# Replacements in a minibinder against a Lewinella protein

The target is the T9SS type A sorting domain-containing protein from Lewinella sp. W8.

Target sequence: MTVREGVAANGSAGSLNLNFGDLAITEAINGLEQNTPNPVAETTRIAYTLAAAGQVTLNVQDIQGRTVLVRELEGAAGRNVIELNVSELGGAAGVLSYTITAGDFTATKKMVVVR

Starting minibinder sequence: DKLSKEDRRIVGQAVEFFDKNDEDDVRMLVNLFKVYMKRLKRAKNKKEKKDLREFVKILSDRLAEAFKKNPEYKKLLQ

Predicted complex (target, then binder):
């Protein structure tokens, strides 16, 4: 178990950082990061954090709710990164949402695909 | 002309689903604005320039609204 100081400014990043004097505690908690780059033209990275290793589903949908990509993954405890190529999205562009599901954890963020 | 229609749809969706109180959404819109500004700078075709100026204006107007509501987000232009 790795421990680090405080709650990060972005609070949502999937880690809890605690500090007890000279001892810092970092506990991995479930979380989903904003993809980078956003907007995306060719490739983007989606990082997520798991408290425990397990099965992960990535679902990408358009604004009409149609699934444009589903990917089943094995995630490790801690931070994981998915590299996504726009070519996998079947020509979808504009606003898309991506959802990570791991057991009871689910989180969604938006991305914009440009041409 | 197909690309102009697609760009219009992308810009339209971005401004429609934009949350002016979400820093990630505002950052996305700033970056999208920069994409179209760069394309406008490079454009040579009169029709292309007209379309790109329209897209830049739409994005700029929505960013201005966001910055008025949340002035701290002006830092994202940097």
């Amino acid at each position: 178990m790795t421990v680090r100081e405080g709650v990060a400014a972005n609070g949502s990043a999937g880690s809890l950082n605690l500090n007890f004097g000279d001892l810092a505690i970092t506990e991995a908690i479930n979380g989903l990061e904003q993809n980078t780059p956003n907007p995306v033209a060719e490739t983007t990275r989606i990082a997520y954090t798991l408290a425990a290793a397990g099965q992960v589903t990535l679902n990408v949908q358009d604004i009409q709710g149609r699934t444009v990509l589903v990917r089943e993954l094995e995630g490790a405890a801690g931070r994981n990164v998915i590299e996504l190529n726009v070519s996998e999205l079947g020509g979808a562009a504009g606003v898309l949402s991506y959802t990570i599901t791991a057991g009871d954890f689910t989180a969604t963020k938006k991305m914009v695909v440009v041409r | 002309d197909k690309l102009s229609k697609e760009d219009r749809r992308i810009v339209g969706q971005a401004v429609e689903f934009f949350d002016k109180n979400d820093e990630d959404d505002v950052r996305m819109l700033v970056n999208l604005f920069k994409v179209y500004m760069k394309r406008l700078k490079r454009a040579k075709n009169k029709k292309e320039k007209k379309d790109l100026r329209e897209f830049v204006k739409i994005l700029s107007d929505r960013l201005a609204e966001a910055f008025k509501k949340n002035p701290e987000y002006k830092k994202l232009l940097q």

All structures and changes in binding described here are computed predictions that no measurement has confirmed.

## Glutamate 6 to histidine

What happens when glutamate 6, in the binder's first helix, becomes histidine? Predicted affinity is much lower. Glu6 forms a salt bridge with the target's Arg115, which a shorter, mostly neutral histidine is unlikely to preserve. The variant cannot be placed reliably on the target, so the starting sequence remains the working design.

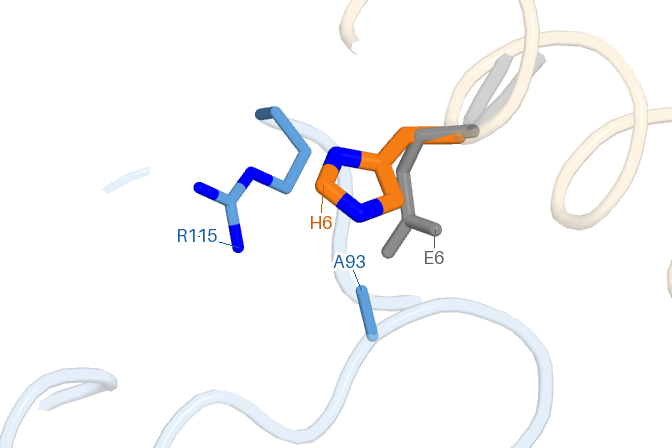
Glutamate 6 to histidine, with the old side chain in gray, the new one in orange and target residues Ala93 and Arg115 in blue. The close-ups each come from a single predicted structure, whose polar contacts are dashed; the text follows the consensus of the predictions, so the two can differ.

## Leucine 32 to tyrosine

How does changing leucine 32 to tyrosine, in the second helix, affect the binder? The replacement is predicted to weaken binding greatly and is dropped. Leu32 rests against the target's Pro39, whereas the variant has no dependable binding position. The larger aromatic ring may not fit there.

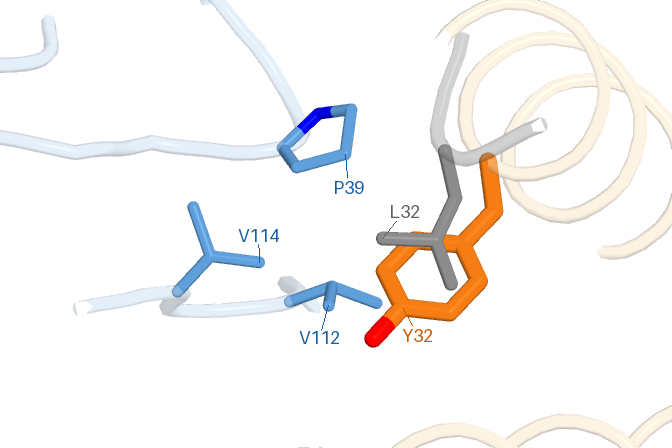
Leucine 32 to tyrosine, beside target residues Pro39, Val112 and Val114.

## Phenylalanine 17 to glutamate

What follows from changing phenylalanine 17 to glutamate in the first helix? This is expected to enhance affinity, and Glu17 enters the working design. Both residues touch the target's Ile63 and Val95 and hydrogen-bond to its Lys110 through their own backbone, so the contacts do not explain the gain. A negative charge near that lysine may help.

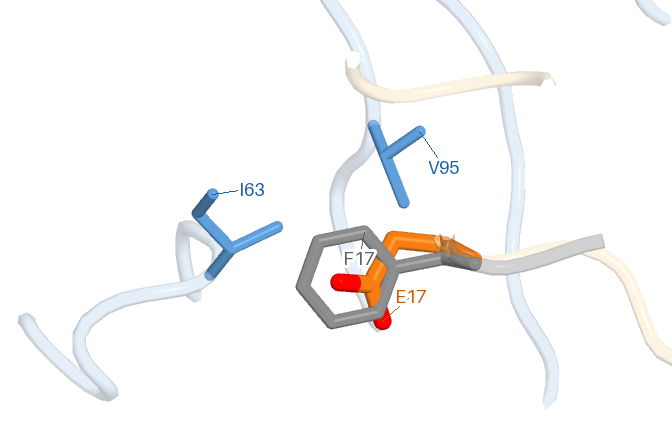
Phenylalanine 17 to glutamate, with the target's Ile63 and Val95.

## Glutamine 13 to glutamate

One helical turn away, what does glutamine 13 to glutamate do? The variant is expected to be a much weaker binder and is set aside. Gln13 lies against the target's Ile63 and Val95 and hydrogen-bonds to the Val95 backbone. With glutamate, no reliable complex emerges. Partly burying a charge beside these nonpolar residues may carry a cost that this design cannot absorb.

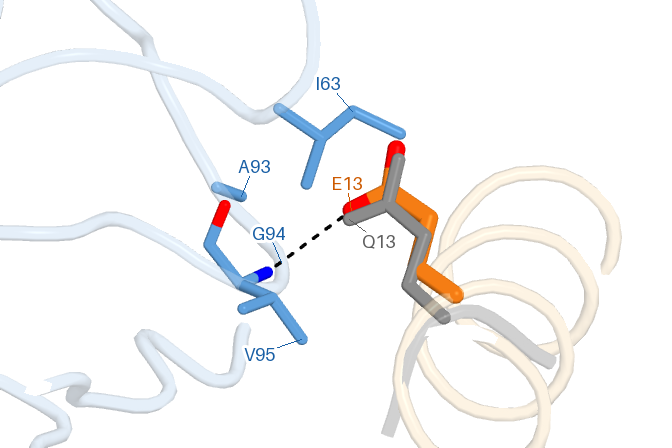
Glutamine 13 to glutamate, near target residues Ile63, Ala93, Gly94 and Val95.

## Isoleucine 10 to asparagine

How does isoleucine 10 to asparagine, also in the first helix, fare? It is predicted to be severely damaging, so Ile10 stays. Isoleucine covers the target's Ala93, Gly94 and Val114, while the variant's placement is uncertain. A polar amide probably gives up water at this nonpolar patch without finding good partners in return.

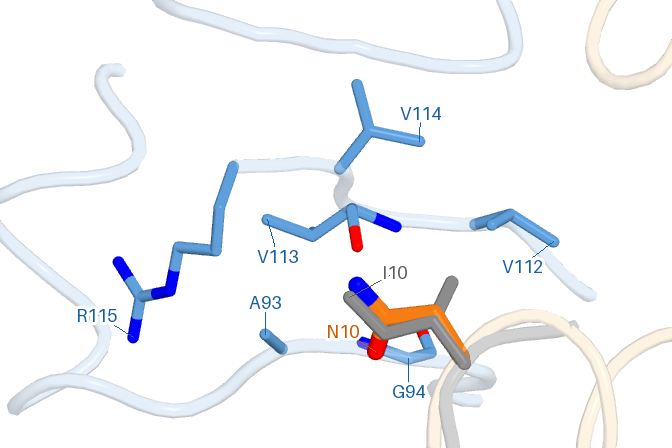
Isoleucine 10 to asparagine, overlaid on the earlier design's pose, with target residues including Ala93, Gly94 and Val114.

## Valine 35 to isoleucine

What is the effect of valine 35 to isoleucine in the second helix? Predicted affinity is higher, and the working design takes Ile35. Valine only grazes the target's Pro39, whereas isoleucine settles against it, and the binder's Met28 now reaches that proline too. The extra carbon seems to fill a small gap beside the ring.

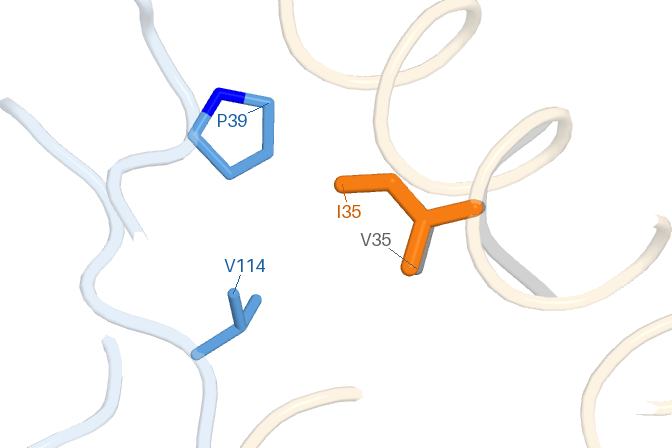
Valine 35 to isoleucine, beside the target's Pro39 and Val114.

## Glutamine 13 to glutamate alongside Ile35

With Ile35 in the binder, what does glutamine 13 to glutamate do? It is expected to reduce affinity and is not kept. This time glutamate holds glutamine's contacts with the target's Ile63 and Val95, including the hydrogen bond to the Val95 backbone. The contacts leave the loss unexplained, though a cost for burying charge remains plausible.

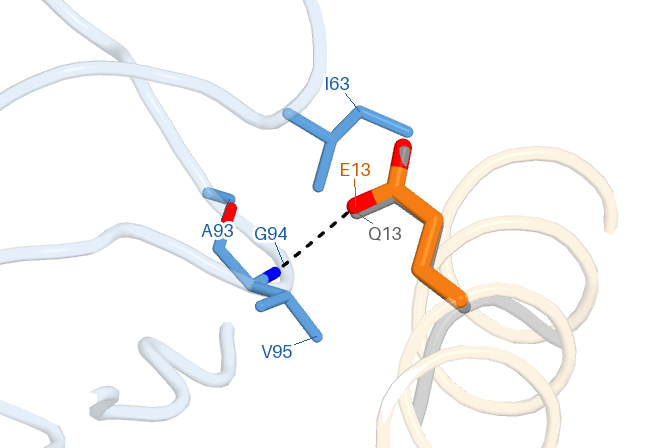
Glutamine 13 to glutamate, with target residues Ile63, Ala93, Gly94 and Val95.

## Isoleucine 35 to tyrosine

What if the binder's isoleucine 35 becomes tyrosine? Predicted affinity is far lower, and Ile35 is retained. Tyrosine still meets the target's Pro39, reaches Val114 and hydrogen-bonds to the Arg115 backbone. The binder's Glu17 and Phe18 gain contacts too, but its Ile10, Asp24 and Met28 lose touch with the target's Ala93, Gln34 and Pro39, respectively. The bulky ring may shift the whole interface, costing more than the new contacts repay.

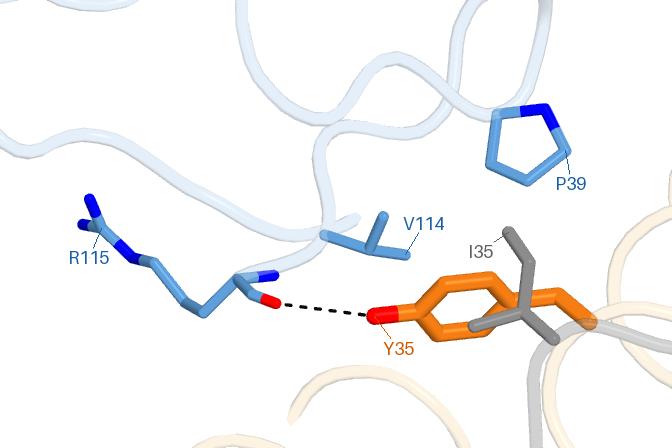
Isoleucine 35 to tyrosine, near target residues Pro39, Val114 and Arg115.

## Glutamine 13 to glutamate and phenylalanine 18 to alanine

How does glutamine 13 to glutamate fare together with phenylalanine 18 to alanine, in a binder loop? The pair is predicted to weaken binding and is discarded. Glu13 preserves glutamine's contacts, while Ala18 loses phenylalanine's faint touch on the target's Lys110. That lysine's salt bridge moves from the binder's Asp25 to Glu17, and the binder's Ala14 meets the target's Val112. Since Glu13 alone is also unfavorable, the loss cannot be pinned on Ala18.

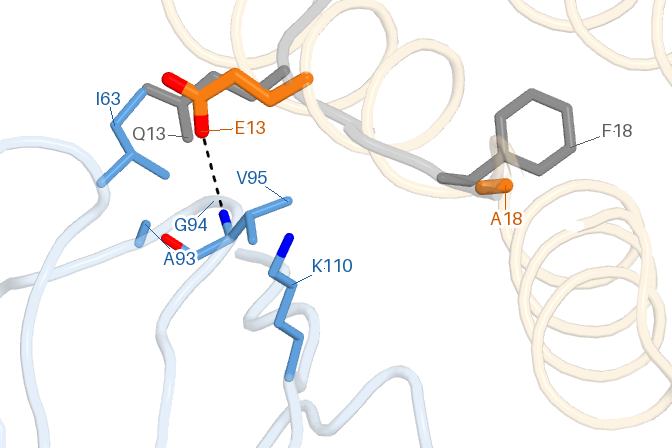
Glutamine 13 to glutamate and phenylalanine 18 to alanine, with target residues including Ile63, Val95 and Lys110.

## Leucine 32 to asparagine

What does leucine 32 to asparagine do in the second helix? The variant is expected to be a far weaker binder, so Leu32 remains. Leucine sits against the target's Pro39, but asparagine yields no trustworthy arrangement of the complex. Together with the tyrosine result, this suggests a need for a nonpolar side chain of moderate size.

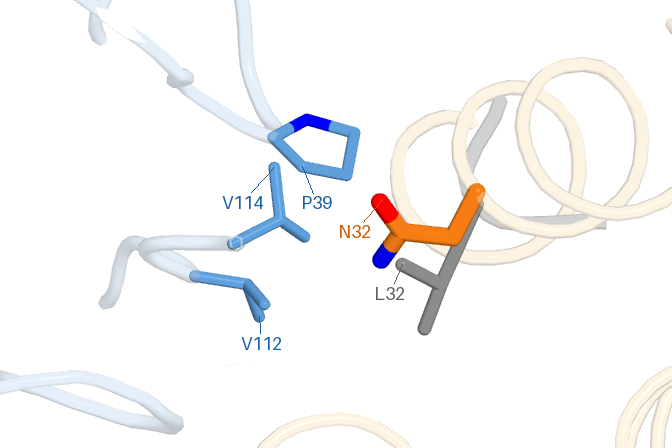
Leucine 32 to asparagine, overlaid on the earlier design's pose, with target residues Pro39, Val112 and Val114.

## Aspartate 25 to glycine

How does the binder respond to aspartate 25 to glycine, in the same helix? This is expected to reduce affinity sharply, and Asp25 is kept. Its salt bridge with the target's Lys110 disappears, and glycine makes no lasting contact. The binder's Glu17 takes over the bridge and Phe18 leans on the target's Val95 and Lys110, apparently without compensating. Glycine's flexibility may also loosen the helix.

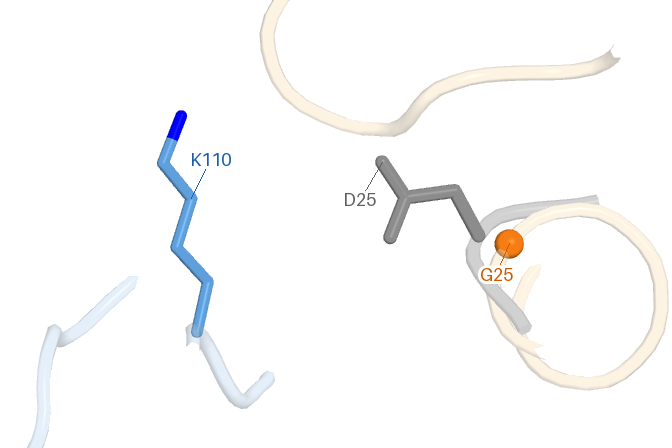
Aspartate 25 to glycine, beside the target's Lys110.

## Glutamate 17 to methionine

What comes of glutamate 17 to methionine in the first helix? Predicted affinity is lower, leaving the working design unchanged. Methionine touches the target's Val95 as glutamate does, but the backbone hydrogen bond to the target's Lys110 is lost. A small backbone shift or the missing negative charge could be responsible.

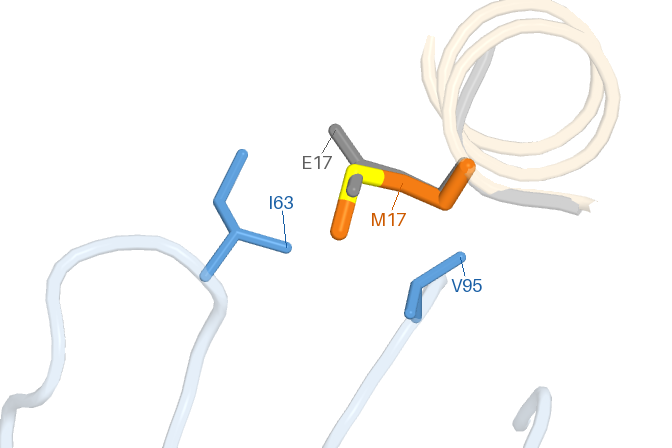
Glutamate 17 to methionine, with target residues Ile63 and Val95.

## Methionine 28 to leucine

What happens with methionine 28 to leucine in the second helix? The replacement is predicted to be highly damaging and is dropped. Met28 spans the target's Asn38, Pro39 and Val112, whereas the variant finds no convincing position. Both side chains are nonpolar, so shape is the likely issue: branched leucine lacks methionine's reach and flexibility.

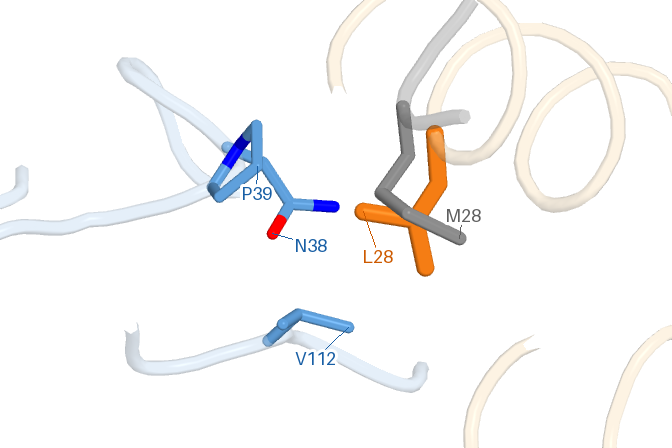
Methionine 28 to leucine, among target residues Asn38, Pro39 and Val112.

## Glutamate 17 to alanine

What if the binder's glutamate 17 becomes alanine? This is predicted to weaken binding, so Glu17 stays. Alanine retains both the contact with the target's Val95 and the backbone hydrogen bond to its Lys110, so those contacts offer no explanation. Alanine and methionine both remove a negative charge, which points tentatively to electrostatics.

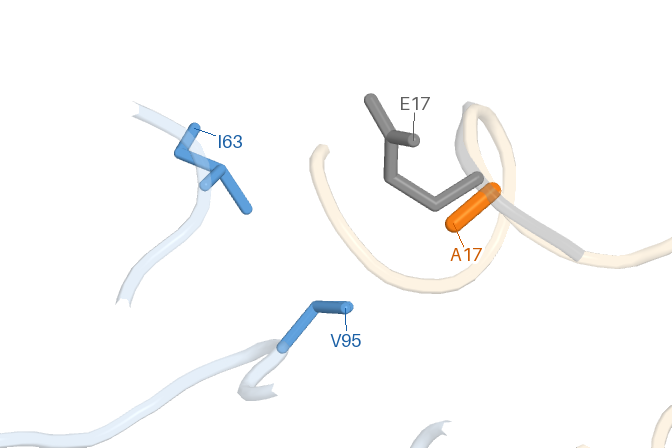
Glutamate 17 to alanine, near the target's Ile63 and Val95.

## Aspartate 25 to glutamate and arginine 39 to tryptophan

How do aspartate 25 to glutamate and arginine 39 to tryptophan, both in the second helix, act together? Predicted affinity is much lower, and neither is adopted. Glu25 keeps the salt bridge to the target's Lys110. Trp39 lies against the target's Arg115 but lacks arginine's hydrogen bond to that residue's backbone. Arg115 switches its salt bridge from the binder's Glu6 to Asp7, and the binder's Ile10 leaves the target's Ala93 and Val114. This rearrangement may explain the loss, though the two replacements' effects cannot be separated.

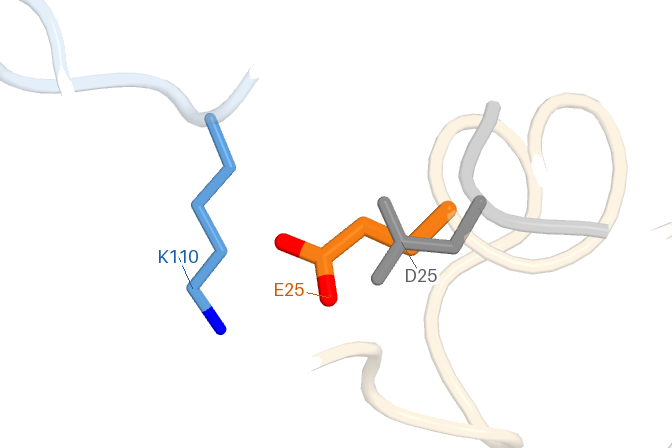
Aspartate 25 to glutamate, with the target's Lys110.

## Glutamine 13 to glutamate and lysine 74 to glutamate

What results from pairing glutamine 13 to glutamate with lysine 74 to glutamate, in the fourth helix? The pair is predicted to strengthen binding greatly, and both join the working design. Glu13 meets the target's Ile63 and Val95 just as glutamine does, and binder position 74 makes no persistent target contact before or after. The contacts therefore do not account for the gain.

Glu13 alone lowers predicted affinity in this same design, so Glu74 makes the difference, although it is never tested without Glu13. A more negative binder may suit a site bearing the target's Lys110 and Arg115, or the binder's own fold may benefit.

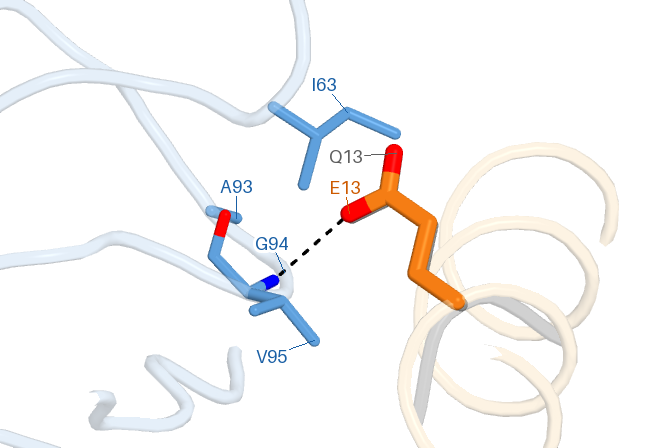
Glutamine 13 to glutamate, beside target residues Ile63, Ala93, Gly94 and Val95.

## Arginine 39 to leucine

What does arginine 39 to leucine do in the second helix? It is expected to reduce affinity steeply, so Arg39 remains. Arginine hydrogen-bonds to the backbone of the target's Arg115, which leucine's side chain cannot do, and Leu39 stays clear of the target. The binder's Glu6 also loses its bridge to Arg115, and Ile10 parts from the target's Ala93. The variant carrying Trp39 shares these losses, suggesting that Arg39 steadies this end of the interface.

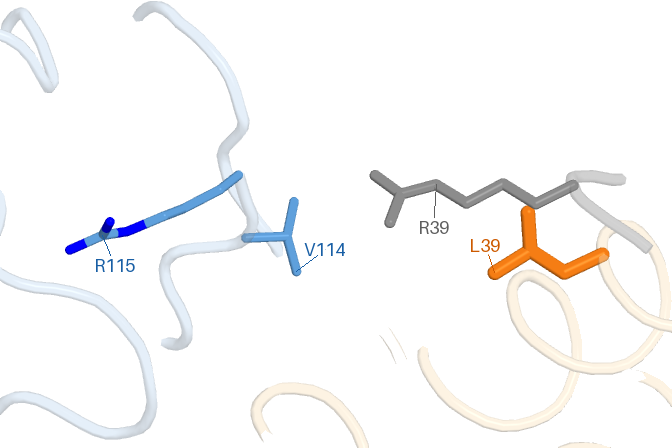
Arginine 39 to leucine, near target residues Val114 and Arg115.

## Glutamate 17 to phenylalanine

How does glutamate 17 to phenylalanine, which restores the binder's starting residue, fare? It is predicted to be tolerated, with affinity about the same, and the working design keeps Glu17. Phenylalanine still touches the target's Ile63 and Val95, though the backbone hydrogen bond to its Lys110 is absent. Glutamate's earlier advantage seems to depend on context, perhaps fading once Glu13 and Glu74 supply negative charge.

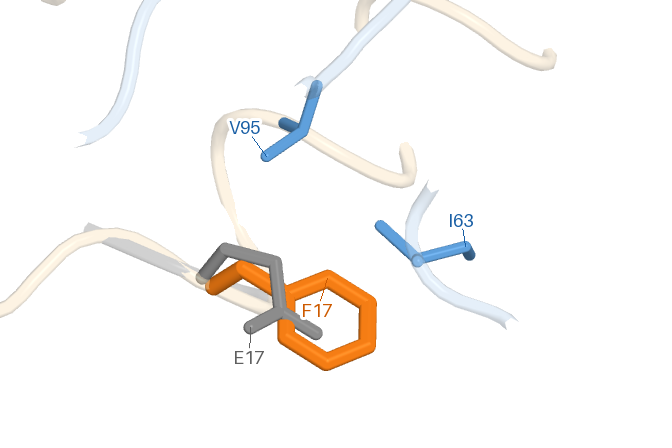
Glutamate 17 to phenylalanine, with the target's Ile63 and Val95.

## The design with Glu13, Glu17, Ile35 and Glu74

The best design combines glutamine 13 to glutamate, phenylalanine 17 to glutamate, valine 35 to isoleucine and lysine 74 to glutamate. Its predicted affinity is far higher than the starting design's, and its interface is modelled with confidence.

Final sequence: DKLSKEDRRIVGEAVEEFDKNDEDDVRMLVNLFKIYMKRLKRAKNKKEKKDLREFVKILSDRLAEAFKKNPEYEKLLQ

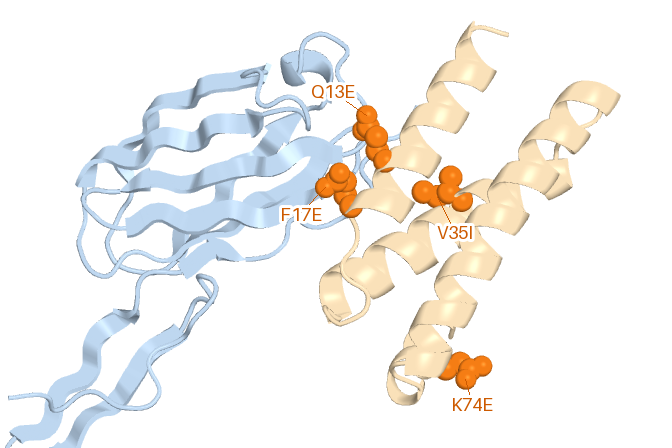
The whole final complex, with the target in pale blue, the binder in pale orange and side chains that differ from the start as orange spheres.

## What the predictions favor for this target

The predictions favor closely fitted nonpolar side chains on the binder's first two helices. Ile10 covers the target's Ala93, Gly94 and Val114, while the binder's flexible Met28 and medium-sized Leu32 and Ile35 gather around the target's Pro39. They also favor specific polar partners: binder Glu6 for the charge of target Arg115, binder Arg39 for its backbone, and binder Asp25 for target Lys110.

Binder positions 13 and 17 face the target's Ile63 and Val95, and the value of negative charge there depends on context. Glutamate at 17 matches or outperforms the alternatives tried, whereas glutamate at 13 is favored only when accompanied by Glu74, outside the interface.

The predictions disfavor asparagine at binder positions 10 and 32, tyrosine at 32 and 35, leucine at 28, and giving up the polar interactions of 6, 25 and 39. They favor preserving the existing fit over adding contacts that disturb it.